Engineer: The target is a DUF2007 domain-containing protein from Archaea: MRRIGGGGSTPSISIGGRPPRSRRGDSSAMEVILFVERASADKLKEILLKDDLVSRANVLFKDAKPLEKEGYYVRILGSEEQCRKALELARDLAEEVSGEERERVLKLLRSEDEEMLSGFSGVFQ

The starting minibinder is: SKEEAFRKLEILVREFKKGKGGKYPIENIINAFIILFAKHVPDADVDDLNRVKDIVLRVMAEQ

Computed backbone of the complex, before any changes:
Amino acid sequence: MRRIGGGGSTPSISIGGRPPRSRRGDSSAMEVILFVERASADKLKEILLKDDLVSRANVLFKDAKPLEKEGYYVRILGSEEQCRKALELARDLAEEVSGEERERVLKLLRSEDEEMLSGFSGVFQ
Amino acid sequence: SKEEAFRKLEILVREFKKGKGGKYPIENIINAFIILFAKHVPDADVDDLNRVKDIVLRVMAEQ
Repeated sequence: MRRIGGGGSTPSISIGGRPPRSRRGDSSAMEVILFVERASADKLKEILLKDDLVSRANVLFKDAKPLEKEGYYVRILGSEEQCRKALELARDLAEEVSGEERERVLKLLRSEDEEMLSGFSGVFQ
Repeated sequence: SKEEAFRKLEILVREFKKGKGGKYPIENIINAFIILFAKHVPDADVDDLNRVKDIVLRVMAEQ
């Protein structure tokens, strides 16, 4: 049951403190999709944009009409902490979208982005 | 390299501004370029994506 200690000497002991490493979890982007009914959308937008942490994430409201629903899909792209906070703030106003519906929303958003940027994306290739 | 990707991104945002500037809300433009960048730089992290946002904001605000 013994873990392999870090390789060799006890980590960081002889240096009085380890050099900081990049922490991957802190930098990883996460993407959450919510659905909010039209009657609650203005309130949700106000709550998300007023929060100091979530307002720094990338938040997009997309009318759900193309998928035959009344309301908005909300895409939140940011750190794990930002996305988790957004889910907490939205708990009573919106529902997280998952599974096949999430994939349909992402496909819709991708196609709209591609239309907006038509003729430009090839420069990266 | 990531730095080359950022340089190409800035060129694209400038070309976008010339052709389609003013046709879309700034939030939609930022989102679209973030997604484009992430598709072509799959190891992009949150700091990289914030830098994309800053580039878009700067270029779109010029003038």

Every structure and outcome we discuss is a computed prediction, with nothing measured in an assay.

What does N31Y+A32K do to the binder? On helix 2, N31 hydrogen-bonds to target N58 and touches L60, while A32 sits against target D113 and L117.

Analyst: The mutant ranks far below the starting design, our reference. The model cannot place it reliably, so its contacts are unknown. Both side chains grow, which may crowd this face of the helix.

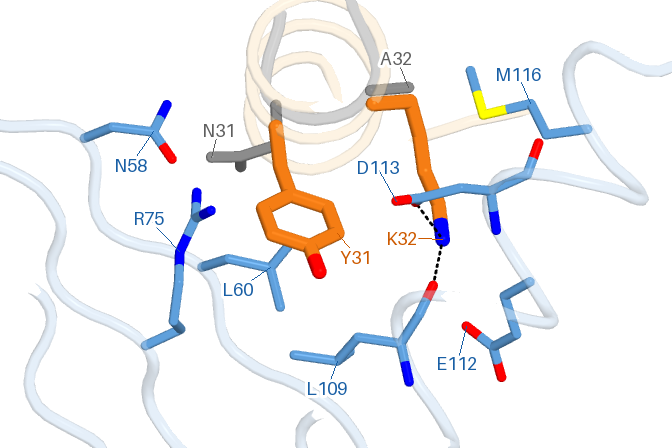
A32K and N31Y near target N58, L60 and D113, with old side chains gray, new ones orange and target residues blue. Here and below, any dashes link polar atoms that lie close in one sampled model; the text counts only contacts that most of the models share.

Engineer: And I29R+I35V, also on helix 2? I29 grazes target M116, and I35 lies against target R75.

Analyst: It is less likely to bind, by the model, and its position is uncertain. Valine may reach the target less well, or arginine may fit poorly beside the nonpolar M116.

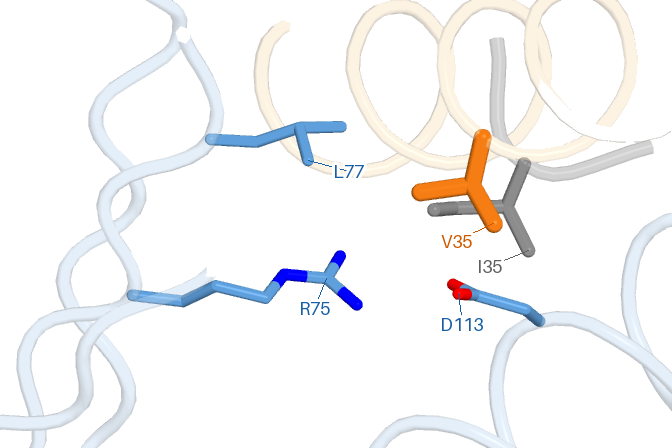
I35V with target R75, L77 and D113.

Engineer: Next is E15Y+V46L. E15, on helix 1, touches target F120. V46, on helix 3, makes a backbone hydrogen bond with target S27 and contacts A29 and S79.

Analyst: The calculation disfavors it and gives no dependable arrangement. Leucine could keep that backbone bond in principle, so side-chain shape is a possible cause, as is the added tyrosine.

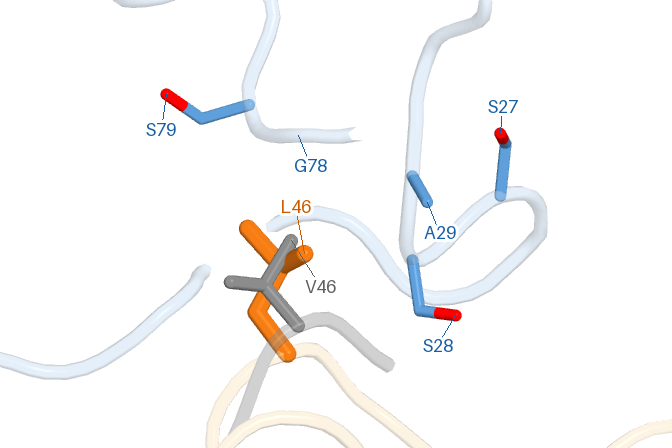
V46L with target S27, A29 and S79.

Engineer: What about L36Y+H40Y, on helix 2? L36 meets target L117, S121 and F124, and H40 meets target F124 and Q125.

Analyst: This pair is predicted to bind more weakly, with no trustworthy structure. Two tyrosines a helical turn apart may be too bulky beside target F124.

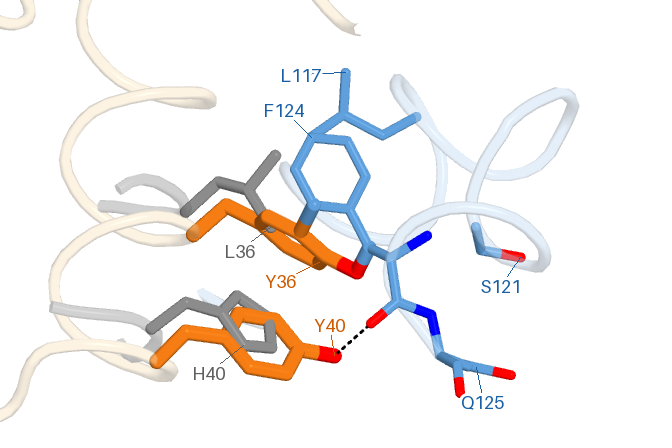
L36Y and H40Y with target L117, S121, F124 and Q125.

Engineer: How does H40L+V46T fare? It alters the histidine beside target F124 and the valine beside target A29 and S79.

Analyst: It ranks lower, and the complex is unresolved. Threonine keeps valine's shape but swaps a methyl for a hydroxyl, while leucine removes histidine's polarity. Either might be responsible.

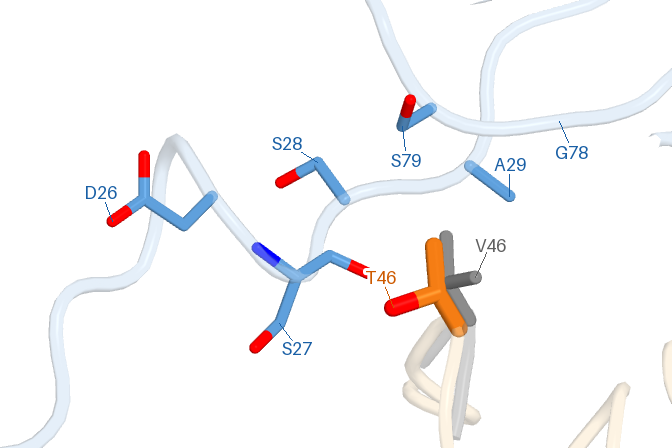
V46T laid onto the earlier design's pose, with target S27, A29 and S79.

Engineer: Consider A5G+Y24F. A5, on helix 1, just brushes target F124, and Y24, in a loop, rests against target M116.

Analyst: The model rates it less likely to bind and settles on no clear placement. Glycine could loosen the helix, and phenylalanine lacks tyrosine's hydroxyl, but no contacts are available to test either idea.

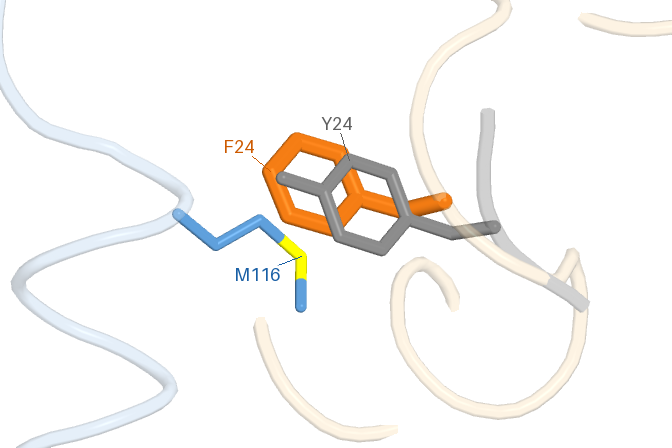
Y24F with target M116.

Engineer: A5P+V46F revisits the alanine near target F124 and the valine near target S27. What happens?

Analyst: It is disfavored, again without a reliable geometry. Proline can disrupt a helix, and phenylalanine may overfill the valine's space. All three replacements of V46 come in lower-ranking mutants, though never alone.

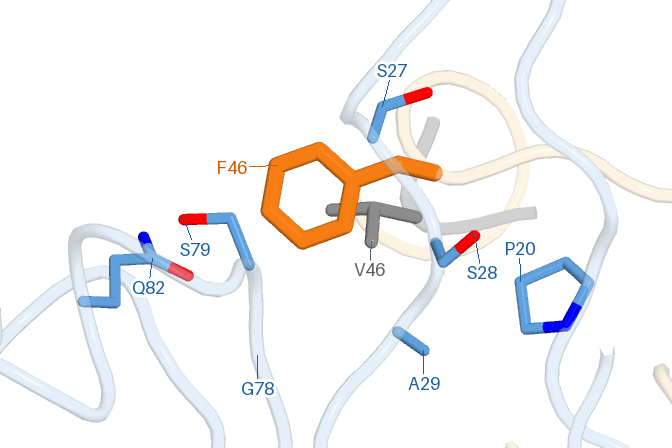
V46F with target S27, A29 and S79.

Engineer: And I29K+A32K? I29 lightly touches target M116, and A32 faces target D113 and L117.

Analyst: Predicted binding is much weaker, and the placement is unclear. Both mutants containing A32K fall steeply, suggesting that position 32 has little room, even for a lysine that might pair with target D113.

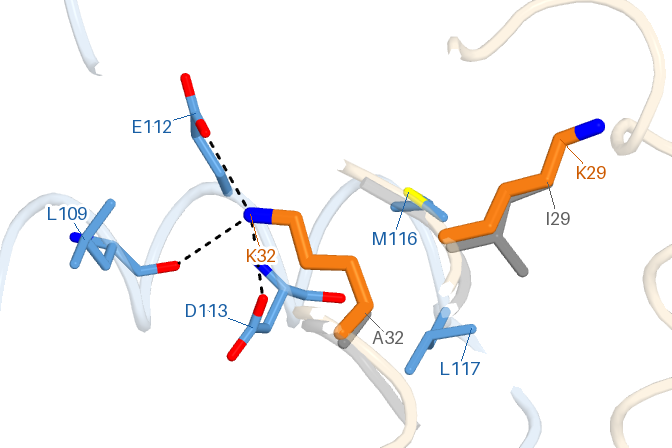
A32K and I29K with target D113, M116 and L117.

Engineer: What of A5N+N31S? A5 has only that faint contact with target F124, and N31 bonds to target N58 beside L60.

Analyst: It ranks higher and becomes the reference. N5 rests more fully against target F124, while S31 keeps the hydrogen bond to target N58 without touching L60. Asparagine's extra reach or serine's compactness could account for the gain.

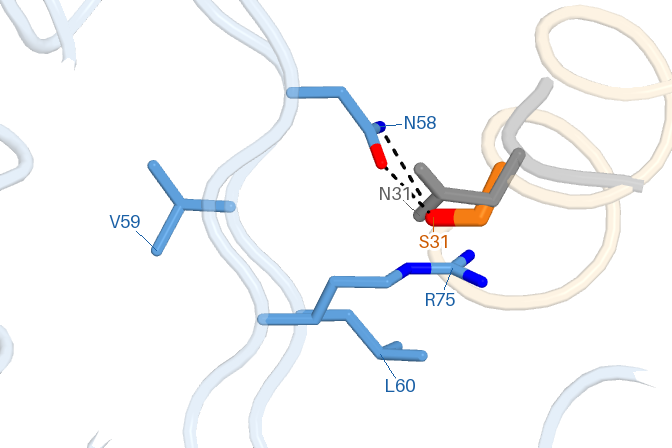
N31S with target N58, L60 and R75.

Engineer: From there, take F16S+F33M. F16, on helix 1, now contacts target M116, L117 and F120, and F33, on helix 2, contacts target L117.

Analyst: The calculation strongly disfavors it and cannot position it with confidence. Removing both rings probably strips nonpolar cover from the target's hydrophobic patch, and may also weaken the binder's core.

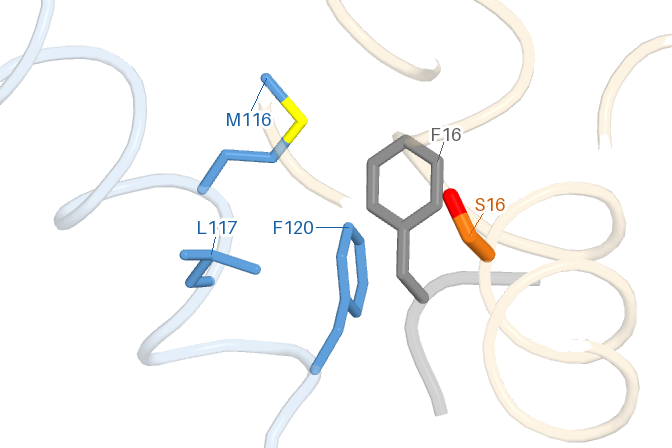
F16S with target M116, L117 and F120.

Engineer: How about N28D+H40N? N28, on helix 2, skims target L60 and M116, and H40 leans on target F124.

Analyst: This mutant is predicted to bind more tightly, so both substitutions carry forward. D28 forms a salt bridge with target K62, and N40 still touches target F124. Binder S31 trades its bond to target N58 for contact with L60, and L49 replaces I34 against target L77. The charge pair is a plausible reason, though it isn't isolated.

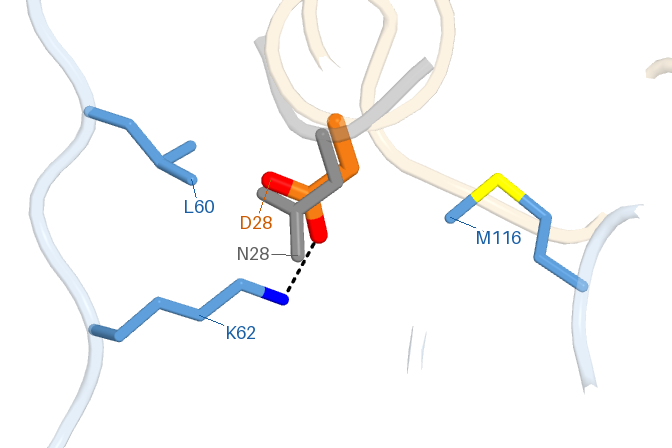
N28D with target L60, K62 and M116.

Engineer: Then E27I+L36N, on helix 2? E27 hardly reaches target L60, and L36 lies against target L117 and S121.

Analyst: It ranks far lower. I27 stays marginal, while N36 touches target L117 and F124. Binder K39 gains a salt bridge with target E114, but S31 loses a hydrogen bond it has to target R75 in the reference. A polar amide among hydrophobic residues is the likelier problem, since burying it means shedding water.

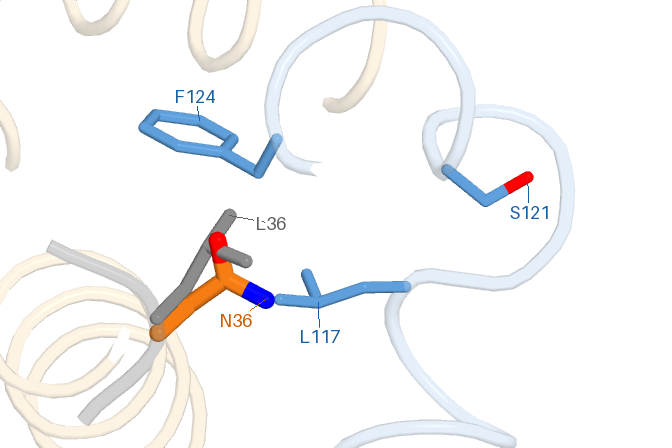
L36N with target L117, S121 and F124.

Engineer: What does Y24M+L36F give? Y24 covers target M116, and L36 adjoins target L117 and S121.

Analyst: It is much less likely to bind, by the model, with no settled structure. Phenylalanine is nonpolar, so with the tyrosine and asparagine results, position 36 seems to need leucine's size as well as its hydrophobicity. Each mutant has a second substitution, however.

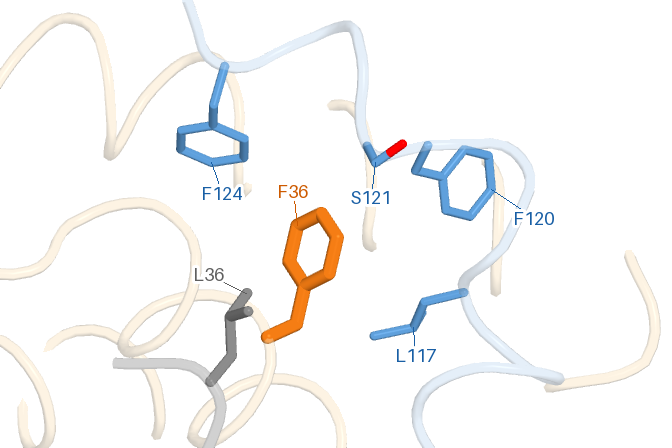
L36F with target L117, F120, S121 and F124.

Engineer: And N5D+K20Y, on helix 1? N5 touches target F124. K20 hydrogen-bonds to the backbone of target E115 and M116 and lies along F120.

Analyst: The calculation disfavors it. D5 retains its contact, but Y20 makes no consistent contact with the target. Losing lysine's bonds probably matters, although the new charge beside target F124 could contribute.

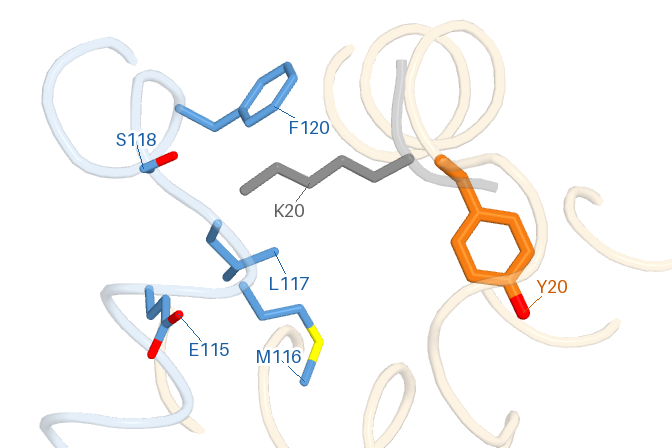
K20Y with target E115, M116 and F120.

Engineer: What about F16Y+K20R? F16 spans target M116, L117 and F120, and K20 bonds to the target backbone next to it.

Analyst: It is predicted to bind far more weakly. Y16 keeps those contacts and adds a hydrogen bond to the backbone of target M116. R20 bonds to the backbone of target M116 and S118 and still touches F120. Binder D28 gains contact with target M116 as A32 loses it. These contacts don't explain so large a drop.

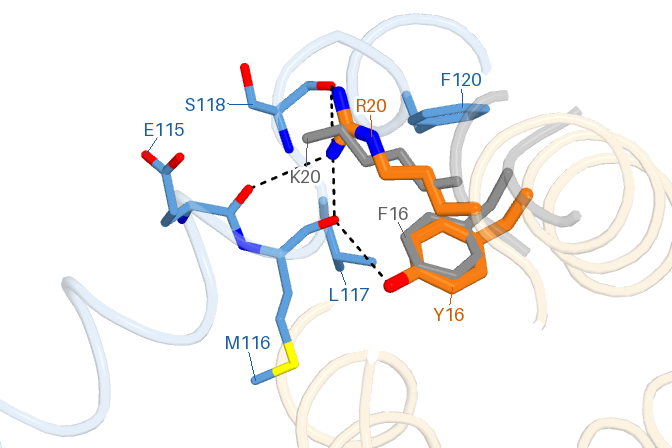
K20R and F16Y with target E115, M116, L117, S118 and F120.

Engineer: How does I35R+A38M compare? On helix 2, I35 contacts target R75, while A38 has no lasting target contact.

Analyst: It ranks higher and becomes the reference. R35 contacts target R110 and forms a salt bridge with D113, while M38 grazes target L77. Binder V46 regains contact with target A29, and S31 leaves target L60. The salt bridge may outweigh repulsion from nearby target R75, but methionine's share is unknown.

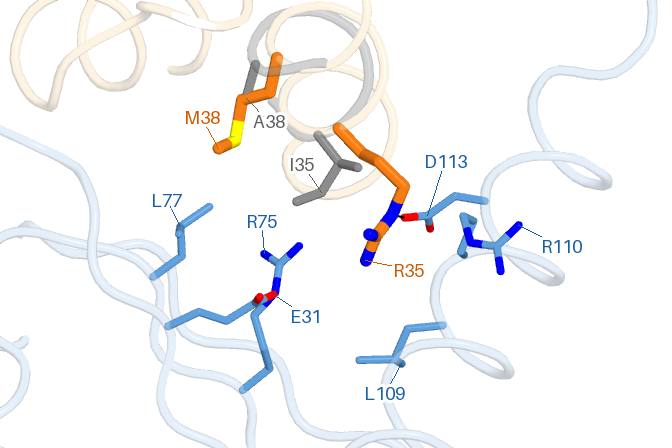
I35R and A38M with target R75, L77, R110 and D113.

Engineer: Which design is best overall?

Analyst: That reference, carrying A5N+N28D+N31S+I35R+A38M+H40N. It ranks far above the start, and its predicted interface is confident.

Its sequence is: SKEENFRKLEILVREFKKGKGGKYPIEDIISAFIRLFMKNVPDADVDDLNRVKDIVLRVMAEQ

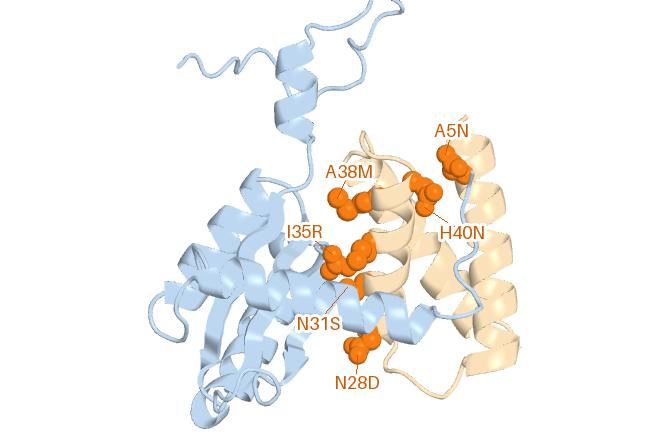
The final complex, with the target pale blue, the binder pale orange and side chains that differ from the start as orange spheres.

Engineer: So what does this target want from a binder?

Analyst: The predictions favor nonpolar cover for target M116, L117, F120 and F124, supplied by binder L9, L12, F16, Y24, F33, L36 and F37. They favor a small residue at binder position 32, leucine at 36, and lysine at 20 to reach the target backbone. Binder V46 holds a separate contact, with its backbone bonded to target S27.

Around these, the favored designs pair binder D28 with target K62 and binder R35 with target D113. They keep compact polar residues at binder positions 5, 31 and 40, with S31 bonding to target R75.

The calculations argue against bulk at binder positions 31, 32 and 46, against aromatic or polar replacements for L36, and against even conservative changes to the F16 and K20 pair. Since every substitution comes with a partner, each single-position preference remains an inference.